A valine in a loop of the target, a DUF4232 domain-containing protein from an unclassified Streptomyces, offered a binder both a greasy side chain to cover and a backbone to pair with. A 73-residue minibinder was modelled against this site and altered one mutant at a time. Nothing here was made or assayed, so every structure and every effect on binding is a prediction.

The target: MRTAPRSVSRAAASSMVVAAALGLVGVQAAAQTATAATKEASSIVTCTTANTRLTVTEAARPINHLLLKATNTGTKSCYAYSAPYLRAGADAQAVMAWADETTPQSVVTLKPGQSAYAGILTYSPDGEGGSTVKTLGVFLADRKGDATDQEKTLNLPNSGVFFNSAATVTYWQDNAADALAW

The starting binder: QEVYINLYDDDIDSLREKRKPIKFLIPDPNDPNKIKIVEIDPKEILKNIGGSFELEHGGEPYRIIVRPIKFSR

This is the structural model for those sequences.
Amino acid sequence: MRTAPRSVSRAAASSMVVAAALGLVGVQAAAQTATAATKEASSIVTCTTANTRLTVTEAARPINHLLLKATNTGTKSCYAYSAPYLRAGADAQAVMAWADETTPQSVVTLKPGQSAYAGILTYSPDGEGGSTVKTLGVFLADRKGDATDQEKTLNLPNSGVFFNSAATVTYWQDNAADALAW
Amino acid sequence: QEVYINLYDDDIDSLREKRKPIKFLIPDPNDPNKIKIVEIDPKEILKNIGGSFELEHGGEPYRIIVRPIKFSR
Repeated sequence: MRTAPRSVSRAAASSMVVAAALGLVGVQAAAQTATAATKEASSIVTCTTANTRLTVTEAARPINHLLLKATNTGTKSCYAYSAPYLRAGADAQAVMAWADETTPQSVVTLKPGQSAYAGILTYSPDGEGGSTVKTLGVFLADRKGDATDQEKTLNLPNSGVFFNSAATVTYWQDNAADALAW
Repeated sequence: QEVYINLYDDDIDSLREKRKPIKFLIPDPNDPNKIKIVEIDPKEILKNIGGSFELEHGGEPYRIIVRPIKFSR
């Protein structure tokens, strides 16, 4: 169907009943015609914490890595934009840095039942400070880079995981091996 | 819109090593059910310990208050 034209559809395809209002010349400038109906991409949605199942596990290799898996549990395909926003522990005010070098060549798209993967480096000797935390807070990014919905909190393995300032998460990958090979 | 950054004593050296803007979760001032991601330059945080500075994100002004937190022994 149609997204509300942003009146704005700089080209409007149909006359509007608002014609009465278009004696309002200043507004009329927005009511141009010739808009072709645009196919909305509504059949593919954004992956959110509401339409995915999120799990976090310890990676056997490399050490100091976790694997975050998002599985599409909805009935429509979804885009896994960019990378997850992660809070290491409930008191973290900032989210983890993204490893920009892991940006995929195209947006990872999940059909129902498919999964995306993000690799998490938890600490390195080059990092500073740190603490052991018991939870990972997860937000999924939308196309504009904002959080898509409410935070999902996951329990970390081993009754907690140590994170320091070197902590970094990959962009979403379509397989676990790529998520762990950066 | 006021955003507090709690800066713990043992995080200051880590903050000095940061080269990229730091991403913070903040409530959307126009919709309390939405979260915005605001990028803050670590140098601005370091310059304003115990004070505040202003920034704009998405057309909205924010006042960032940098609050030092000391560990007690």

The binder's second strand lay along target residues Gln93 to Val95, with its third strand near the target's Tyr85 and Asp146. Its first helix and the following loop faced the target's Glu128, Ser165 and Asp100.

The first mutant was K23R, in the second strand. Binder Lys23 rested against the target's Tyr85 and Val95 and shared a backbone hydrogen bond with the valine. Computed binding went up, making this the running best. Arginine kept those contacts in a shifted pose, reached target Trp98 and hydrogen-bonded to the backbone of Met96. Its longer reach and broad guanidinium tip probably helped in this setting.

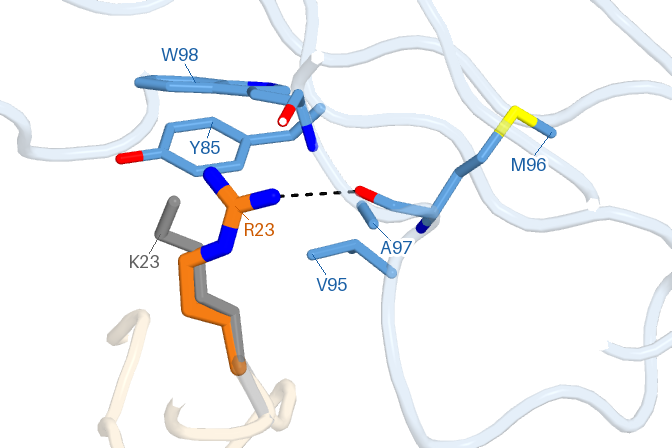
K23R, with the old side chain in gray, the new one in orange, and target residues including Tyr85, Val95, Met96 and Trp98 in blue. Throughout, dashed lines are the polar contacts of just the one model drawn; the text follows the consensus of the predictions, so the two can differ.

R23K/I45L reversed that change, removing the arginine beside target Met96 and Trp98, and replaced a second-helix isoleucine that had no steady target contact. The mutant underperformed in silico and was dropped. Lysine lost the Met96 and Trp98 contacts, while Leu45 gained none. That loss is a plausible cause, though the leucine may have contributed.

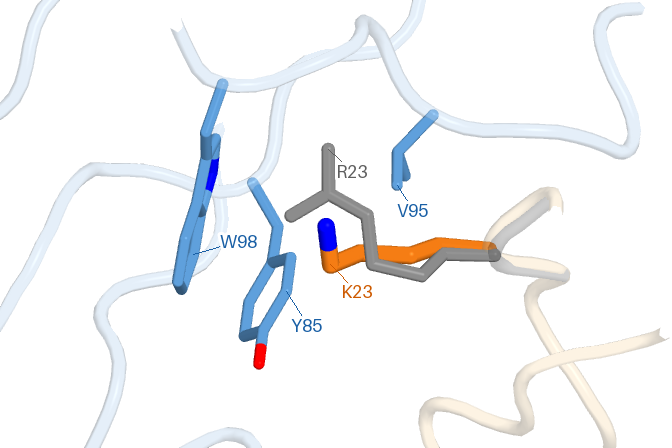
R23K beside target Tyr85, Val95 and Trp98, with the old binder overlaid on the new pose.

Y8N replaced a binder loop tyrosine that made no lasting contact with the target. It was predicted to bind far more tightly and became the running best. Asn8 made no lasting contact either, but the pose moved and binder Asp10 came to rest against target Gly129. The effect may have been indirect, as the contacts do not explain its size.

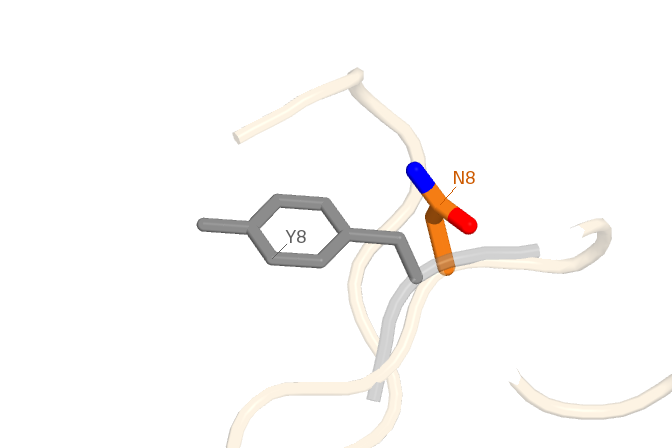
Y8N, with the old binder overlaid on the new pose and no target residue near enough to draw.

Next came E17K/I26V. Binder Glu17, in the first helix, pressed against the similarly charged target Glu128, while Ile26 in the second strand had no steady partner on the target. The pair was expected to enhance affinity, and both changes were carried forward. Lys17 formed a salt bridge with Glu128 and a hydrogen bond to the backbone of target Asp126, while Val26 stayed out of contact. Turning repulsion into attraction is the likely explanation, although neither change was tried alone.

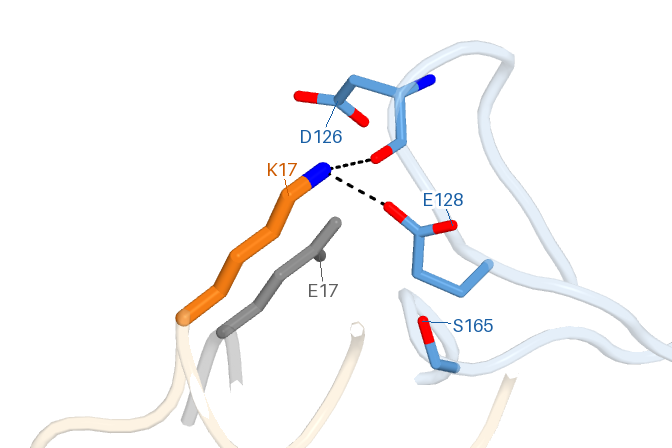
E17K near target Asp126, Glu128 and Ser165.

D10I put a branched hydrophobic residue in the first helix, where binder Asp10 touched target Gly129 and sat near the negative charge of Glu128. Computed binding went down sharply, so the aspartate stayed. Ile10 found no stable contact, and the shifted pose brought binder Asp11 near Glu128. Binder Lys17 and Lys20 also lost their hydrogen bonds to the target backbone at Asp126 and Trp98. Despite its charge, Asp10 seemed to help seat the helix.

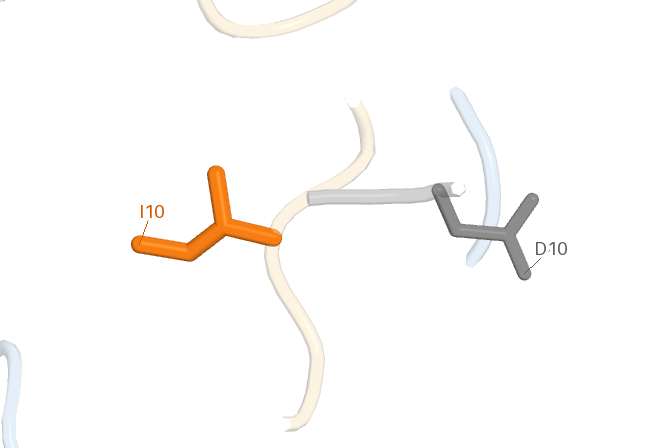
D10I, with the old binder overlaid on the new pose and no target residue within drawing range.

In S14Y/R23M, the outgoing residues were a first-helix serine against target Glu128 and the arginine lying over Tyr85, Val95 and Trp98. This mutant was predicted to bind far more weakly and was discarded. Tyr14 touched target Ser165 instead, while Met23 kept the arginine's contacts and added Ala97. As the pose moved, binder Asp13 stopped touching Glu128 and Lys17 lost its bond to Asp126. The bulky tyrosine may have displaced the helix, but its effect cannot be separated from the methionine's.

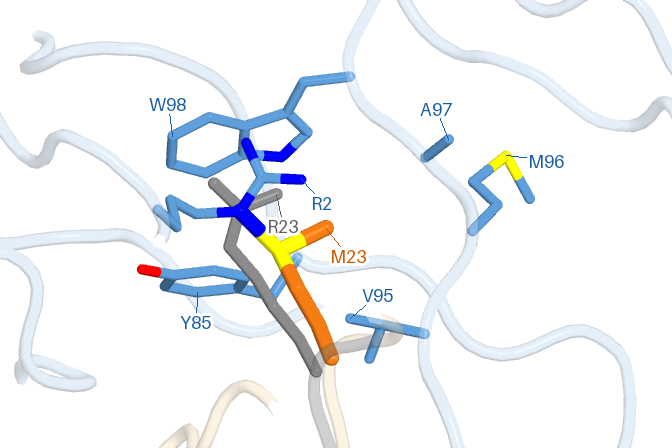
R23M among target residues including Tyr85, Val95, Ala97 and Trp98.

R23K was then tried alone. By now binder Arg23 still touched target Tyr85, Val95 and Trp98 but no longer bonded to Met96. Computed binding was essentially unchanged, and the running best kept its arginine. Here lysine also reached Trp98 and preserved the backbone pairing with Val95, suggesting that arginine's earlier advantage depended on the pose.

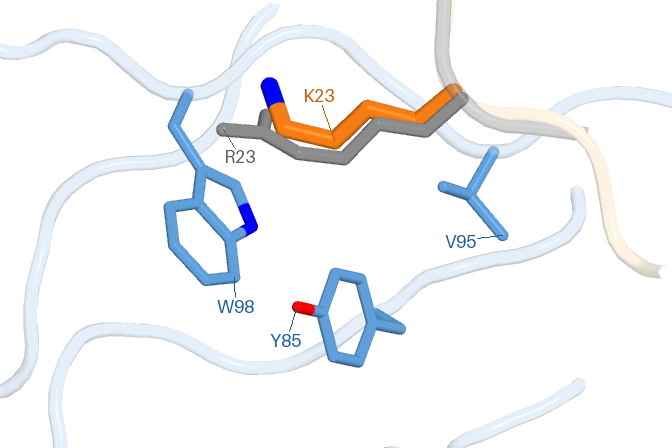
R23K against target Tyr85, Val95 and Trp98.

K17M/K36F made two binder lysines hydrophobic. Lys17 engaged target Asp126 and Glu128, and Lys36, in the third strand, formed a salt bridge with target Asp146. The mutant underperformed badly in silico and was set aside. Neither new side chain held a target contact. These acidic loops probably offered little to uncharged replacements, though each change's share of the loss is unknown.

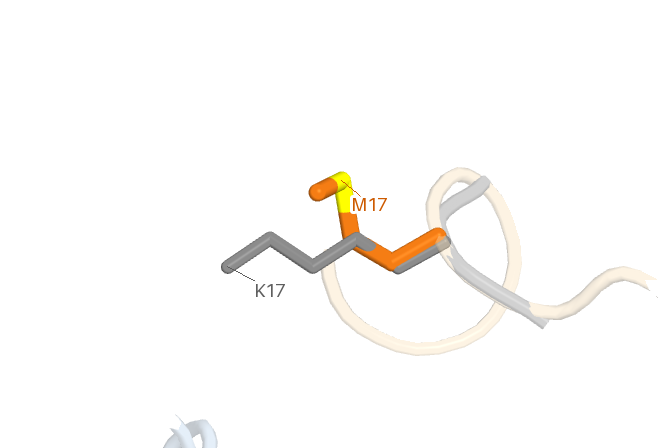
K17M, with the old binder overlaid on the new pose and no target residue close enough to show.

K18Y altered the loop after the first helix, where binder Lys18 hydrogen-bonded to the backbone of target Ser165. The change was expected to reduce affinity and was not kept. Tyrosine only grazed target Ala97 and Ser165, and its rigid ring apparently could not replace the bond made by the flexible lysine.

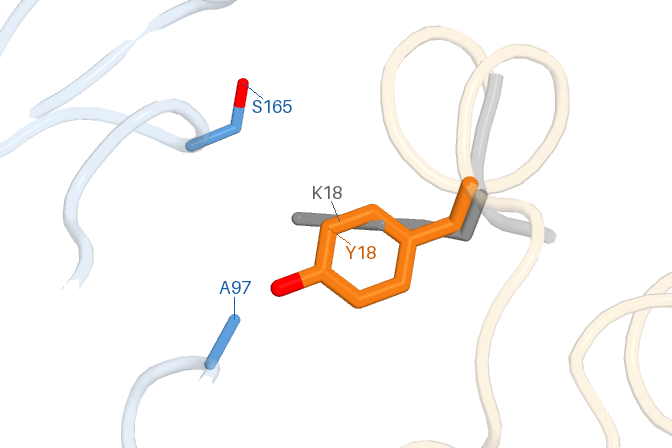
K18Y near target Ala97 and Ser165.

D10N/R23K neutralized the binder aspartate beside target Glu128 and Gly129 and shortened the side chain over Tyr85, Val95 and Trp98. Computed binding went down, leaving the running best in place. Lys23 retained the arginine's contacts, but Asn10 lost Gly129, and binder Asp13 and Ser14 came away from Glu128. Since R23K alone had been neutral in this same design, D10N was the likely cause.

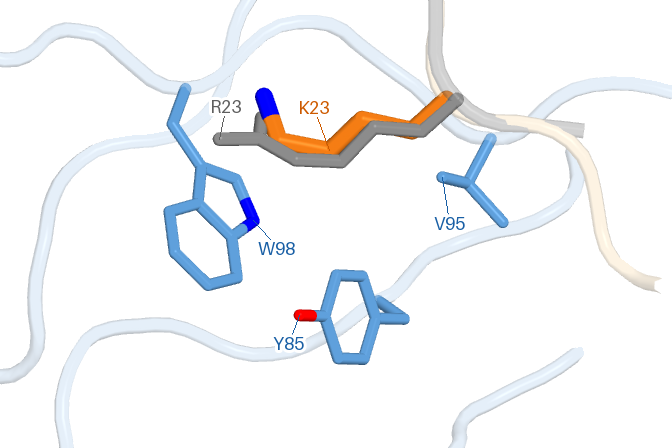
The R23K change of D10N/R23K, with target Tyr85, Val95 and Trp98.

Y4S trimmed a tyrosine in the binder's first strand that made a backbone hydrogen bond to target Gln93. Predicted affinity stayed about level, and Tyr4 was retained. Serine made the same bond in a shifted pose, as might be expected of a contact that did not use the ring.

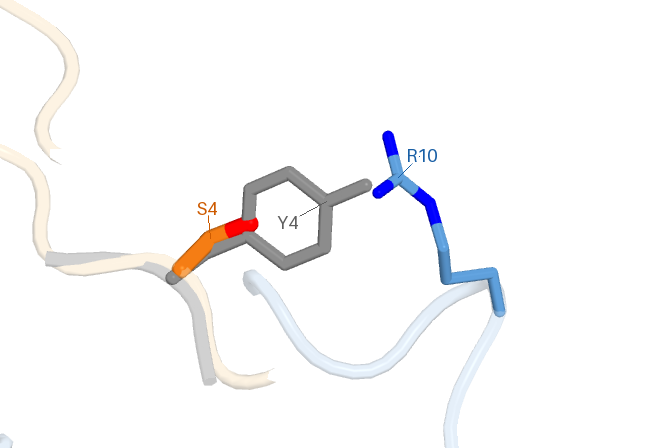
Y4S with target Arg10, the old binder overlaid on the new pose.

I37W enlarged a third-strand isoleucine that leaned on target Tyr85. The mutant was predicted to bind much more weakly and was rejected. It could not be placed reliably on the target, so its contacts are unknown. Tryptophan may simply have been too large for the space.

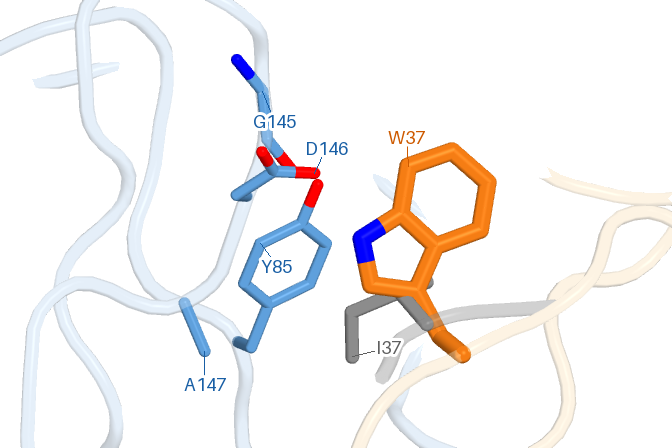
I37W laid onto the earlier design's pose, near target Tyr85, Gly145, Asp146 and Ala147.

D13L removed a negative charge from the first helix, where binder Asp13 touched the likewise negative target Glu128. It performed about as well in silico as the running best and was not adopted. Leucine still lay against Glu128, which suggests that the charge at this position mattered little.

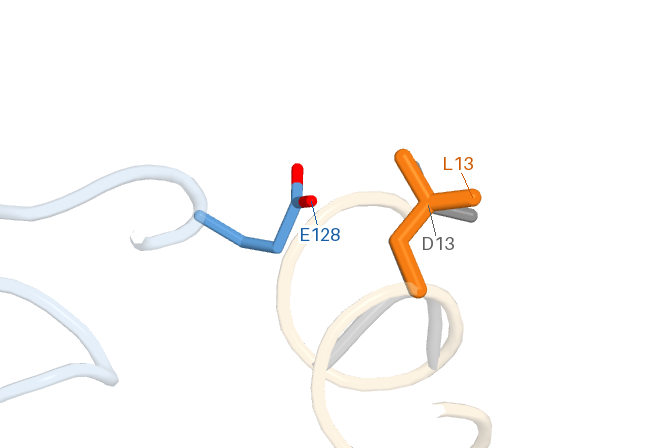
D13L beside target Glu128, with the old binder overlaid on the new pose.

N6E/I35V changed a first-strand asparagine with a backbone hydrogen bond to target Gln93 and a third-strand isoleucine touching target Phe139. Computed binding held roughly steady, and neither change was kept. Glu6 gave up the bond and touched target Thr3, Val35 still met Phe139, and binder Ile37 picked up target Ala147. Small gains and losses may have cancelled.

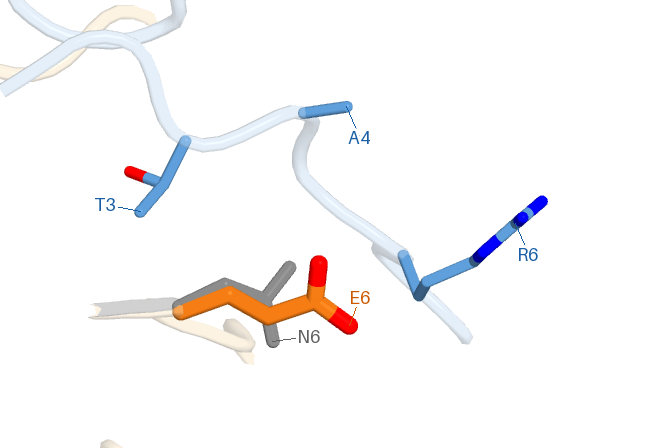
N6E near target Thr3, Ala4 and Arg6, with the old binder overlaid on the new pose.

D13E/G58K lengthened the binder's acidic side chain against target Glu128 and replaced a loop glycine that had no steady target contact. The mutant outperformed the running best in silico and took its place. Glu13 behaved much as the aspartate had, whereas Lys58 formed a salt bridge with target Asp146 and a hydrogen bond to the backbone of Lys144. The new contacts point to the lysine, but no mutant isolated it.

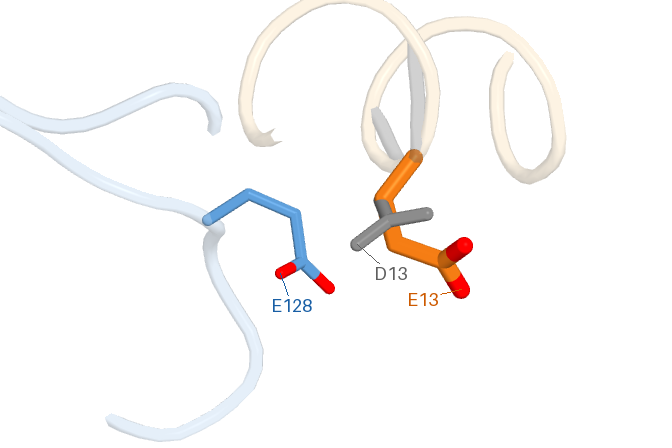
D13E next to target Glu128.

D10N/K20L combined the aspartate-to-amide swap beside target Glu128 and Gly129 with a change at binder Lys20, a loop residue that formed a salt bridge with target Asp100 and bonded to the backbone of Trp98. The pair was expected to reduce affinity greatly and was dropped. Asn10 still touched Gly129 this time, but Leu20 merely brushed Asp100. Losing the lysine's polar contacts probably hurt, and D10N may have added to the cost.

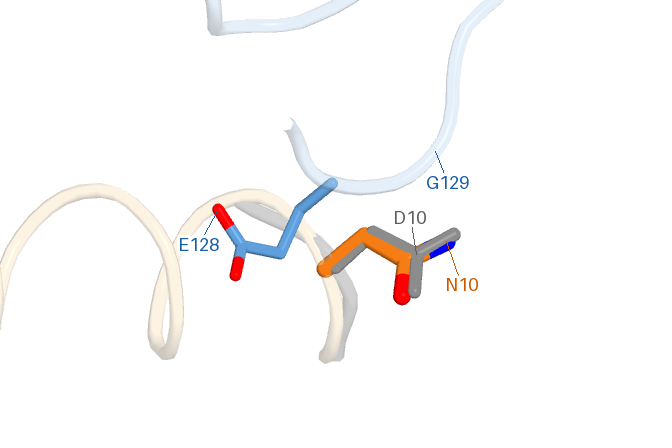
D10N near target Glu128 and Gly129.

The best design overall was the D13E/G58K mutant, which differed from the start by Y8N/D13E/E17K/K23R/I26V/G58K. It was predicted to bind far more tightly than the starting binder, and its interface was modelled with confidence.

Its sequence: QEVYINLNDDDIESLRKKRKPIRFLVPDPNDPNKIKIVEIDPKEILKNIGGSFELEHKGEPYRIIVRPIKFSR

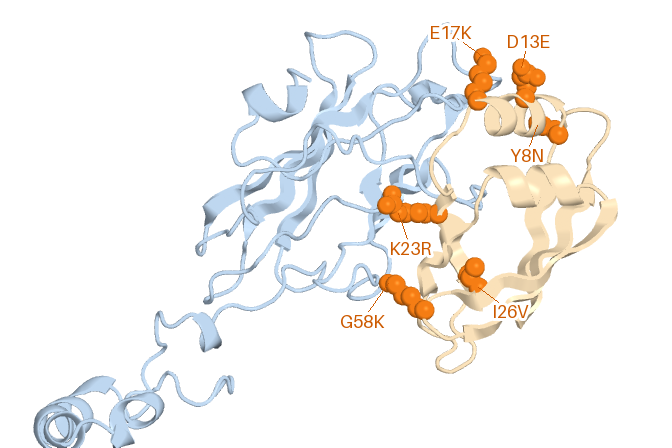
The whole final complex, with the target in pale blue, the binder in pale orange and side chains that differ from the start as orange spheres.

The predictions favored a binder that paired its backbone with the target's Gln93 to Val95 stretch, through binder positions 4, 6, 23 and 25, and covered the surface around it. Position 23 suited a long, basic side chain across target Tyr85, Val95 and Trp98, with lysine matching arginine in a later pose. Binder Phe24 and Leu25 were never varied, but lay against target Gln93 and Ala94, and Arg87, Val95 and Phe139, respectively. Modest aliphatic side chains fitted at binder positions 35 and 37, against target Phe139 and Tyr85.

Around that core, the predictions favored binder lysines that could reach an acid or the target backbone: Lys17 for Glu128 and Asp126, Lys18 for Ser165, Lys20 for Asp100 and Trp98, and Lys58 for Asp146 and Lys144. Apart from Lys18, that evidence came from paired changes. They also favored asparagine at binder position 8, though it made no steady contact, and aspartate at position 10, despite the nearby like charge. They disfavored tryptophan at position 37, the mutant combining tyrosine at 14 with methionine at 23, and every mutant that traded an interface lysine for a hydrophobic or aromatic side chain.